A minibinder against the Pur operon repressor

The target is the Pur operon repressor from Synergistetes bacterium HGW-Synergistetes-2, possibly one domain of it: MLQGIAETLADKDRYLPGGLIYYSDLIFNPEIALSLGYAMSSLFAGSQPDVVMTSEVKGIPIAMFAAYAMGVPLAVCRFRNRPSDGSAVGVHYPTANGDVKTMYIGTRQLKRGCRVLVVDDFMRGGSTAAGMLLMAKQFDAEVVGVGIFIASEEPENKAVPAYRSLLTLSHRDGKATLFVTPEK

The starting binder has 63 residues: GVKITITTDAGVTAEDVAEFLRRLADPIAEAAEMVDNEPEVEPTVLVGLTPDGKEIKLTIEKE

Computed backbone of the complex, before any changes:
Amino acid sequence: MLQGIAETLADKDRYLPGGLIYYSDLIFNPEIALSLGYAMSSLFAGSQPDVVMTSEVKGIPIAMFAAYAMGVPLAVCRFRNRPSDGSAVGVHYPTANGDVKTMYIGTRQLKRGCRVLVVDDFMRGGSTAAGMLLMAKQFDAEVVGVGIFIASEEPENKAVPAYRSLLTLSHRDGKATLFVTPEK
Amino acid sequence: GVKITITTDAGVTAEDVAEFLRRLADPIAEAAEMVDNEPEVEPTVLVGLTPDGKEIKLTIEKE
Repeated sequence: MLQGIAETLADKDRYLPGGLIYYSDLIFNPEIALSLGYAMSSLFAGSQPDVVMTSEVKGIPIAMFAAYAMGVPLAVCRFRNRPSDGSAVGVHYPTANGDVKTMYIGTRQLKRGCRVLVVDDFMRGGSTAAGMLLMAKQFDAEVVGVGIFIASEEPENKAVPAYRSLLTLSHRDGKATLFVTPEK
Repeated sequence: GVKITITTDAGVTAEDVAEFLRRLADPIAEAAEMVDNEPEVEPTVLVGLTPDGKEIKLTIEKE
């Protein structure tokens, strides 16, 4: 399954300017997203989260199915404070280009002291994942893992202390290569 | 009215708080507008880090 997805994503037509990869058709396909969610949950088998946390928008399909596979709810960070979310915590965090962003979570989505699995679709430097770690800290939550669908090898210094990924994006000799992340 | 509370980790300086307030001006203004315009608005907590990783928290709520 993962090897077939990596081969599909090797199609040259998916590689866009700025080092971007087009994969929305895969993660918004329920059958594929379900398979990726189960792969993500298997990557963290035994971690026993109380909740899966992700950010809007493209993290949601895989994170929802990972939460389903693990039998726990999904908590979603937003980039706008919304009155319909009730009381909110906003965390202010730096991004890779020097900008600062705020992500919000409604306080009803996380219980104090819970165990959190962070899941997201794509990671370069890890600033969004680090924002979610700061978010979890506001609830005294334990982050039991950080799982990424596609993680870029570069930059080497990530904003999170640890993560695992399903696929790895490498840029070597001016060439982008996407492969199934080796297990260790 | 409006109640704004700022709490910090130990070792946070007044200059750190000033920079935090400057950087969060837009989120603070958005939260204040919600408090002023919504009769049943719930509190918002905004959190940022100093360069050395210390937390500054701002709570804005309707009093």

The site centers on a target strand running from Ala88 to His92, which pairs through backbone hydrogen bonds with the binder's second strand at Pro43, Val45 and Val47. Target Asn81, Pro83 and Ser87 lie toward one end, and a target helix bearing Leu134, Lys137 and Gln138 toward the other. The binder's helix and third strand add contacts alongside.

Nothing here has been tested at the bench, and all structures and binding effects are computed. Each design mutates the template, meaning the best binder so far.

1. R23H, E42Q, L46I and K57Y alter four contacts. Binder Arg23, in the helix, grazes target His92, and loop residue Glu42 meets target Ser87 and Arg108. On the strands, Leu46 rests on target Tyr104 and Lys57 hydrogen-bonds to target Gln138. With these mutations, predicted binding holds about steady, and the template stays. His23 reaches target Val100 and Ile46 adds target Gly90, but Gln42 loses the salt bridge to Arg108 and Tyr57 only brushes Gln138. Gains and losses may cancel.

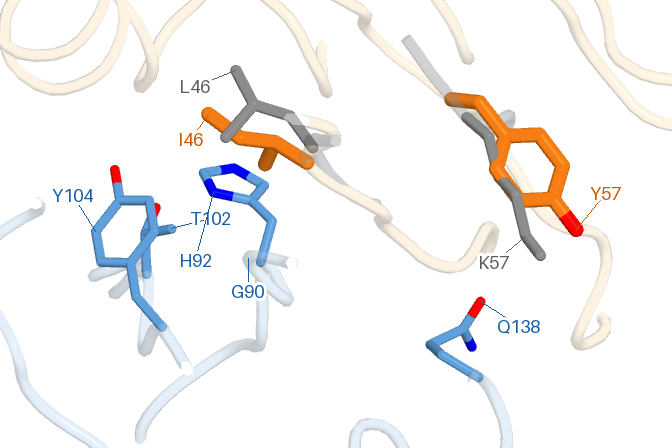
L46I and K57Y near target Gly90, His92, Thr102, Tyr104 and Gln138, with old side chains gray, new ones orange and target residues blue. Only one of the repeated predictions is pictured each time, with dashes for its possible hydrogen bonds; some don't hold up in repeat predictions, and the text doesn't count them.

2. E40G and T44H change binder Glu40, a loop residue with no steady target contact, and Thr44, which hydrogen-bonds from the second strand to target Asn81. The predicted verdict is strongly favorable, and this becomes the template. His44 keeps the bond and also lies against target Ser87 and Ala88. Binder Val41 settles onto target Pro83 and Gly86, although Glu42 loses its salt bridge. Glycine may let the loop bend closer while histidine fills more space, but their contributions cannot be separated.

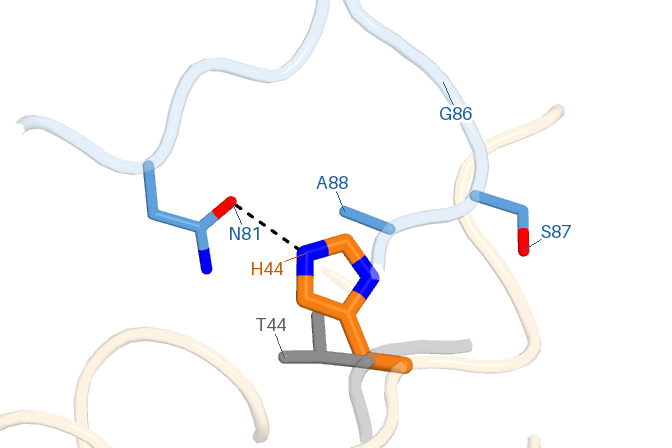
T44H near target Asn81, Gly86, Ser87 and Ala88.

3. L24N and K57Y replace binder Leu24, which leans from the helix onto target His92, and Lys57, which bonds to target Gln138. Applied to the template, they yield a much looser predicted binder with no reliable placement on the target. Since Tyr57 was tolerated in design 1, suspicion falls on Asn24, a polar substitute for a hydrophobic contact.

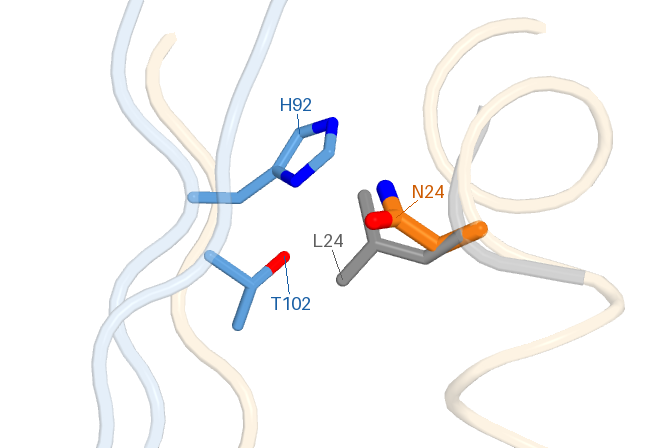
L24N near target His92 and Thr102, with the variant laid onto the earlier design's pose.

4. V47A and E55Q act near the target helix. Binder Val47 pairs with the backbone of target Gly90 and His92 and touches Val91 and Gln138. Binder Glu55, on the third strand, forms a salt bridge with target Lys137 and a hydrogen bond with Gln138. The computed binding call is a large loss, and the binder's position becomes uncertain. Alanine offers less packing surface and glutamine has no charge, so either could be responsible.

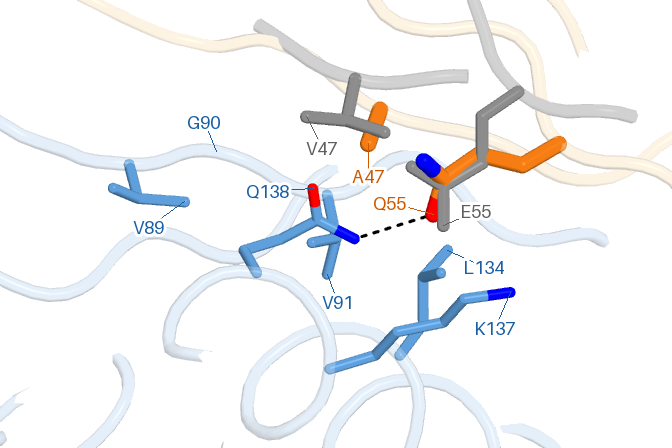
V47A and E55Q near target Val89, Gly90, Val91, Leu134, Lys137 and Gln138.

5. E30M, V41A, G48N and L49R span the interface. Binder Glu30, in the helix, skims target Asn81 and Tyr104, and Val41 covers target Pro83 and Gly86. On the second strand, Gly48 grazes target His92 and Leu49 meets target Leu134. With these applied, binding is expected to be sharply reduced, and no dependable complex emerges. A charge facing Leu134 is one plausible cause, as are crowding at position 48 and lost packing at 41.

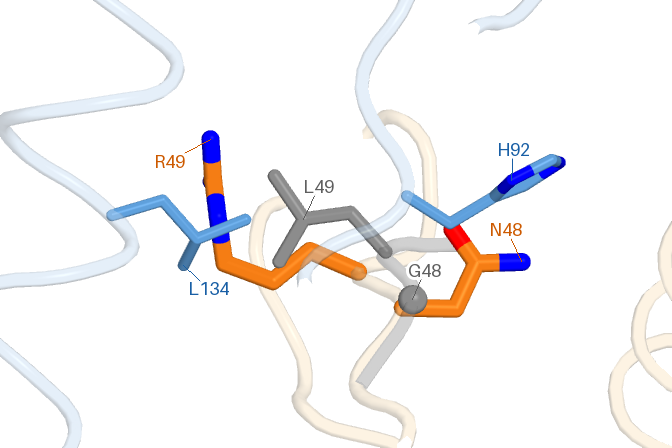
L49R and G48N near target His92 and Leu134, with the variant laid onto the earlier design's pose.

6. G40E, H44T, V47A and K57R restore the starting residues beside the target's Asn81 to Ser87 loop, and change binder Val47 and Lys57, which both contact target Gln138. This variant's predicted affinity falls steeply, leaving its docking unresolved. Undoing design 2 could account for much of this, so the case against Ala47 remains indirect.

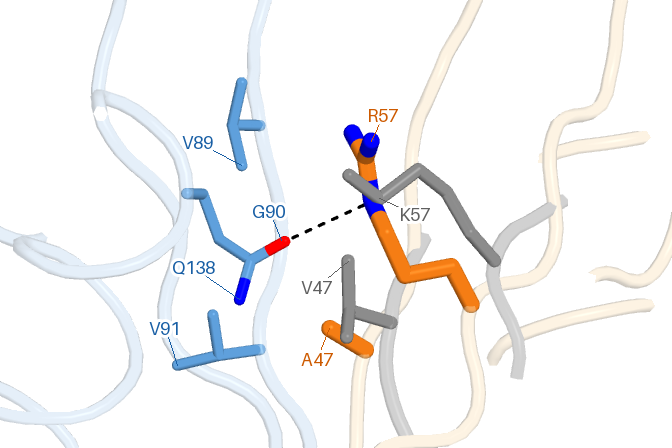
V47A and K57R near target Val89, Gly90, Val91 and Gln138.

7. M34I and E55Q change binder Met34, which extends from the helix across target Asn81, Arg82 and Pro83, and Glu55, the partner of target Lys137. With this pair, modelled binding weakens greatly. Gln55 still bonds to target Gln138, but the salt bridge is gone. The shorter, branched Ile34 misses Arg82, and binder Val41 leaves target Pro83 and Gly86. Both ends of the interface appear to suffer.

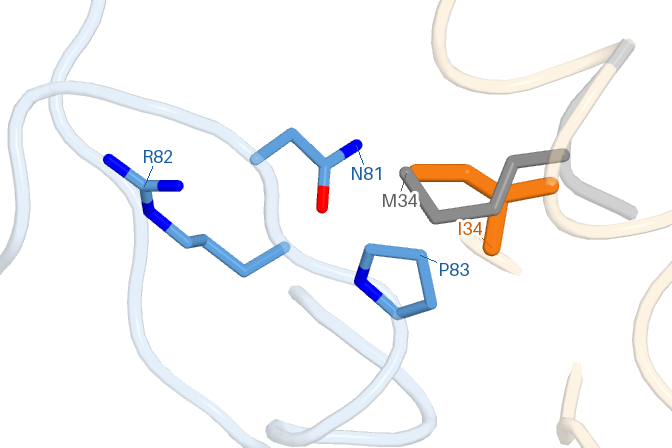
M34I near target Asn81, Arg82 and Pro83.

8. G40Q and E42Q lie in the binder loop, where Gly40 lightly touches target Gly86 and Ser87, and Glu42 grazes Ser87. Here the predicted verdict is unfavorable. Gln40 makes the same faint contacts and Gln42 adds a backbone hydrogen bond to Ser87, so the contacts do not explain the drop. The loop may need glycine's freedom of backbone angle.

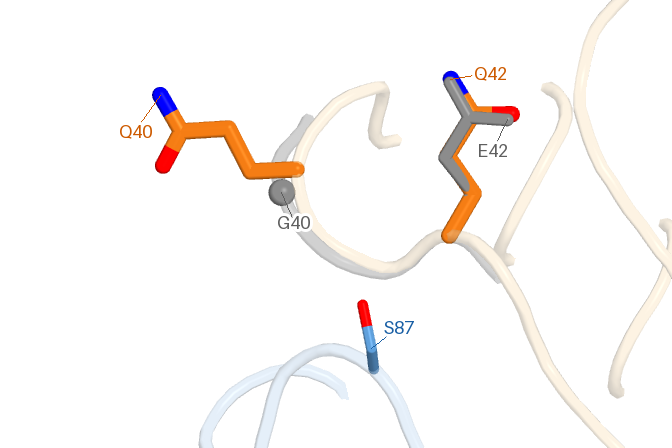
G40Q and E42Q near target Ser87.

9. L24F, E38R, V47F and E55Q alter binder Leu24 at target His92, loop residue Glu38 at target Pro83, Val47 at target Val91 and Gln138, and Glu55 at target Lys137. Together they yield a far looser predicted binder, whose placement cannot be trusted. Phenylalanine may be too bulky at either position, but the loss of Glu55's charge is also a candidate.

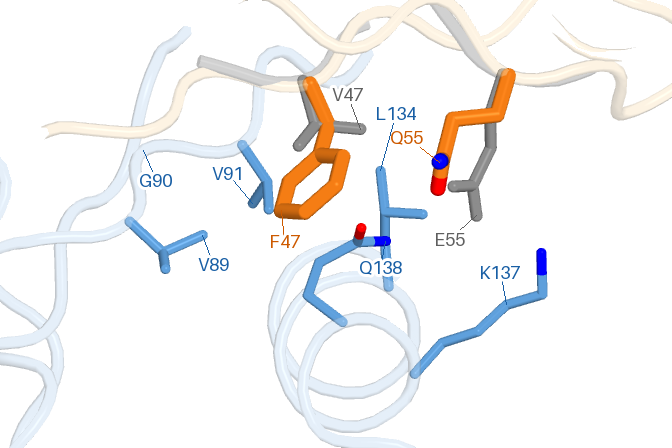
V47F and E55Q near target Val89, Gly90, Val91, Leu134, Lys137 and Gln138, with the variant laid onto the earlier design's pose.

10. G40K and V45A replace binder Gly40, beside target Gly86 and Ser87, and Val45, which pairs with target Ala88 and Gly90 and rests against Val89. The predicted call is a large loss. Ala45 retains those contacts, though with less surface. Lys40 finds no steady partner, binder Glu38 and Val41 come away from target Pro83, and Val41 also leaves Gly86. This again suggests that the loop fits best with glycine, although the smaller Ala45 may contribute.

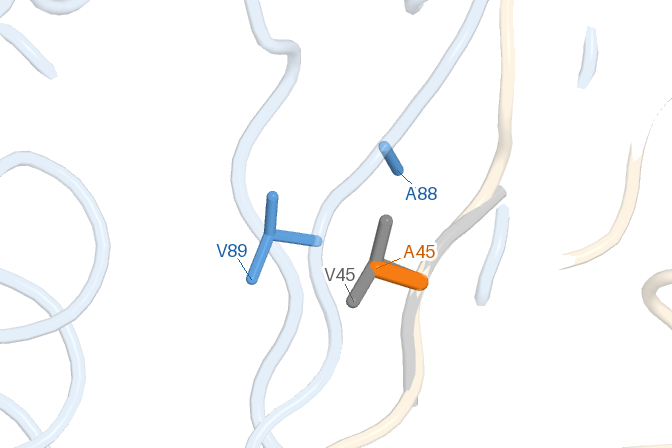
V45A near target Ala88 and Val89.

11. G40E, H44T, E55Q and L58A revert binder Gly40 and His44 near target Ser87, neutralize Glu55 opposite target Lys137, and shorten Leu58, a third-strand residue with no steady target contact. With these applied, binding is presumably much reduced in the model. Thr44 only skims target Asn81 and Ala88, Val41 lifts off the target loop, and Gln55 loses the salt bridge. Binder Glu42 regains its bridge to target Arg108, which apparently cannot compensate.

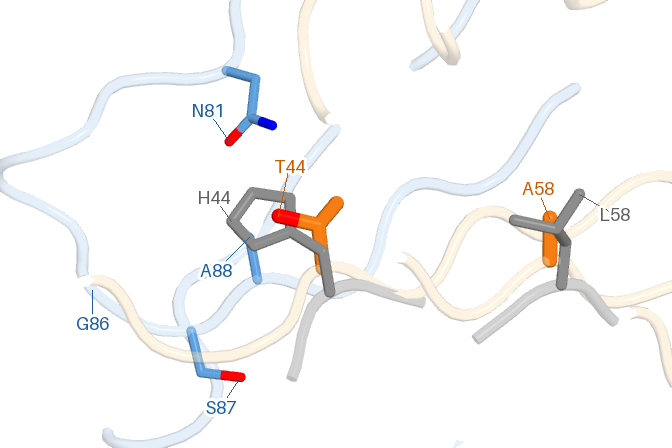
H44T and L58A, with target Asn81, Gly86, Ser87 and Ala88.

12. E30A and E55T remove two binder acids: Glu30, in light contact with target Asn81 and Tyr104, and Glu55, bonded to target Lys137 and Gln138. The variant's computed affinity decreases sharply, and no credible binding arrangement is found. Threonine is short and uncharged, so the lost pairing with Lys137 is the likelier cause, though Glu30 may also matter.

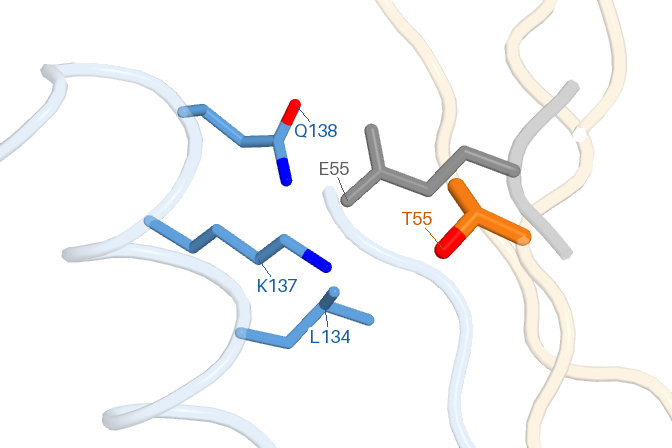
E55T near target Leu134, Lys137 and Gln138.

13. P27L, E42D, P43A and V45Y start with binder Pro27, which grazes target Thr102 and Tyr104 from the helix. Glu42 brushes target Ser87, Pro43 bonds through its backbone to target Ser87 and Ala88, and Val45 lies on target Val89. With these mutations, predicted binding improves, giving a new template. Leu27 sits against Thr102, Asp42 adds a backbone bond to Ser87, and Ala43 and Tyr45 preserve the strand pairing. Removing prolines may relax the helix and strand, and tyrosine offers more surface, but no single mutation can be credited.

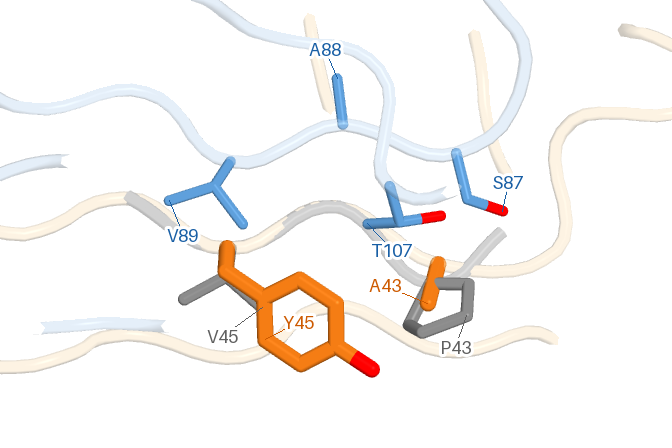
V45Y and P43A near target Ser87, Ala88, Val89 and Thr107.

14. H44Q and L46H change the second strand, where binder His44 bonds to and rests against target Asn81, and Leu46 lies over target Gly90. The modelled verdict is favorable, and both carry into the template. Gln44 keeps the hydrogen bond to Asn81, while His46 both touches and hydrogen-bonds to target His92. That polar link, which leucine cannot make, is a plausible source of the gain.

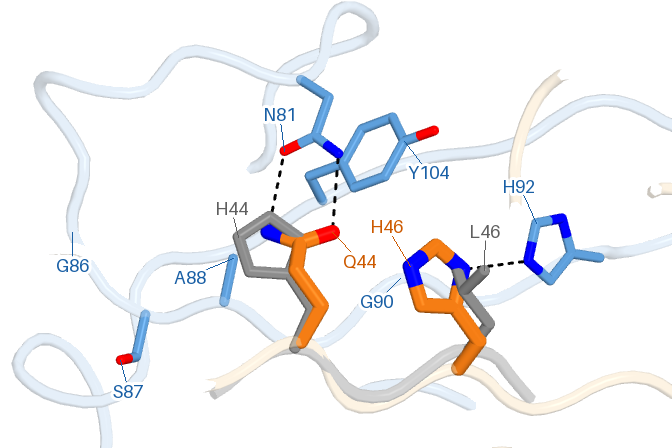
H44Q and L46H near target Asn81, Gly86, Ser87, Ala88, Gly90, His92 and Tyr104.

15. R23V and V41A shorten binder Arg23, which now lies against target Val100, and Val41, which covers target Pro83 and Gly86. Applied to the template, they yield a looser predicted binder. Val23 still reaches Val100, but Ala41 keeps only Gly86. Losing hydrophobic contact with the Pro83 ring is the likely cost.

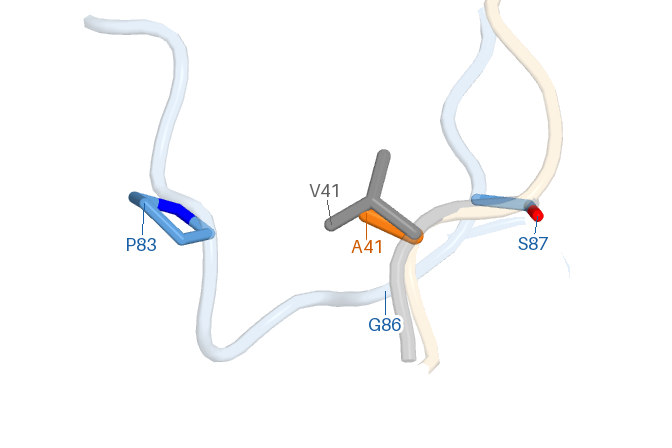
V41A near target Pro83, Gly86 and Ser87.

16. I6L and M34E change binder Ile6, a first-strand residue with no steady target contact, and Met34, which spans target Asn81 to Pro83. The predicted call is essentially no change, and the template stays. Glu34 still touches Pro83 and hydrogen-bonds to Asn81, while binder Gln44 loses its own bond to Asn81. One polar contact seems to replace another.

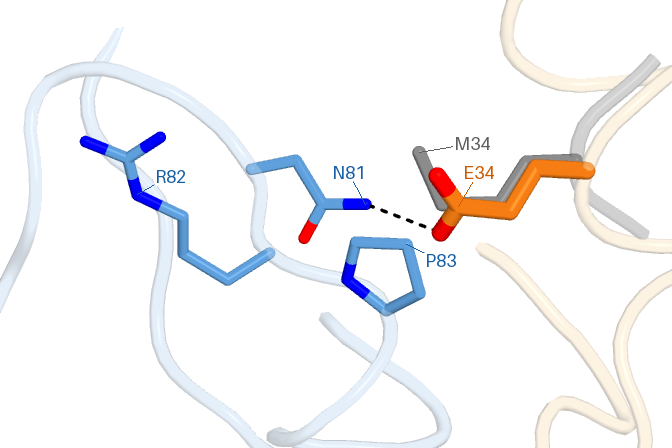
M34E near target Asn81, Arg82 and Pro83.

Design 14 is the best overall, with a confidently modelled interface and predicted binding far better than at the start. It carries P27L, E40G, E42D, P43A, T44Q, V45Y and L46H.

Its sequence is: GVKITITTDAGVTAEDVAEFLRRLADLIAEAAEMVDNEPGVDAQYHVGLTPDGKEIKLTIEKE

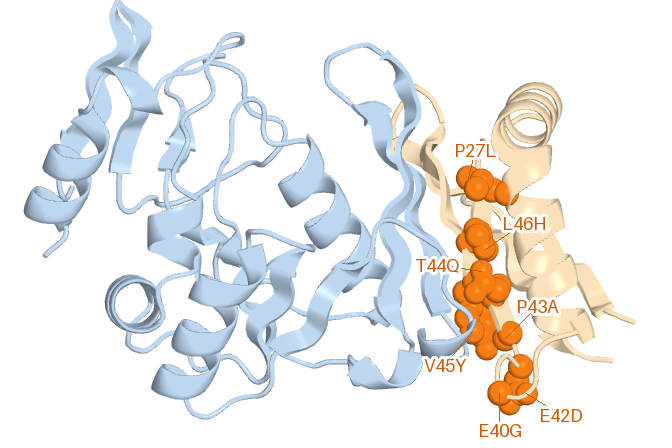
The final complex, with the target pale blue, the binder pale orange and side chains that differ from the start as orange spheres.

The predictions favor a binder strand that pairs with target Ala88, Gly90 and His92 through positions 43, 45 and 47. Along it, they favor glutamine or histidine at 44 for target Asn81, tyrosine at 45 against target Val89 and Thr107, and histidine at 46 for target His92. Moderately sized hydrophobic residues suit the surrounding contacts: binder Leu24 at His92, Val47 at Gln138 and Leu49 at Leu134.

At one end, the predictions favor binder Gly40 and Val41, with the loop lying against target Pro83 and Gly86, and an unbranched side chain at 34, either methionine or glutamate. At the other, they favor binder Glu55 opposite target Lys137. Every design that removes that charge or replaces Gly40 fares worse. Shrinking Val41, resizing Val47 and making position 24 or 49 polar are also best avoided. Because every design combines mutations, each of these preferences is an inference from grouped changes.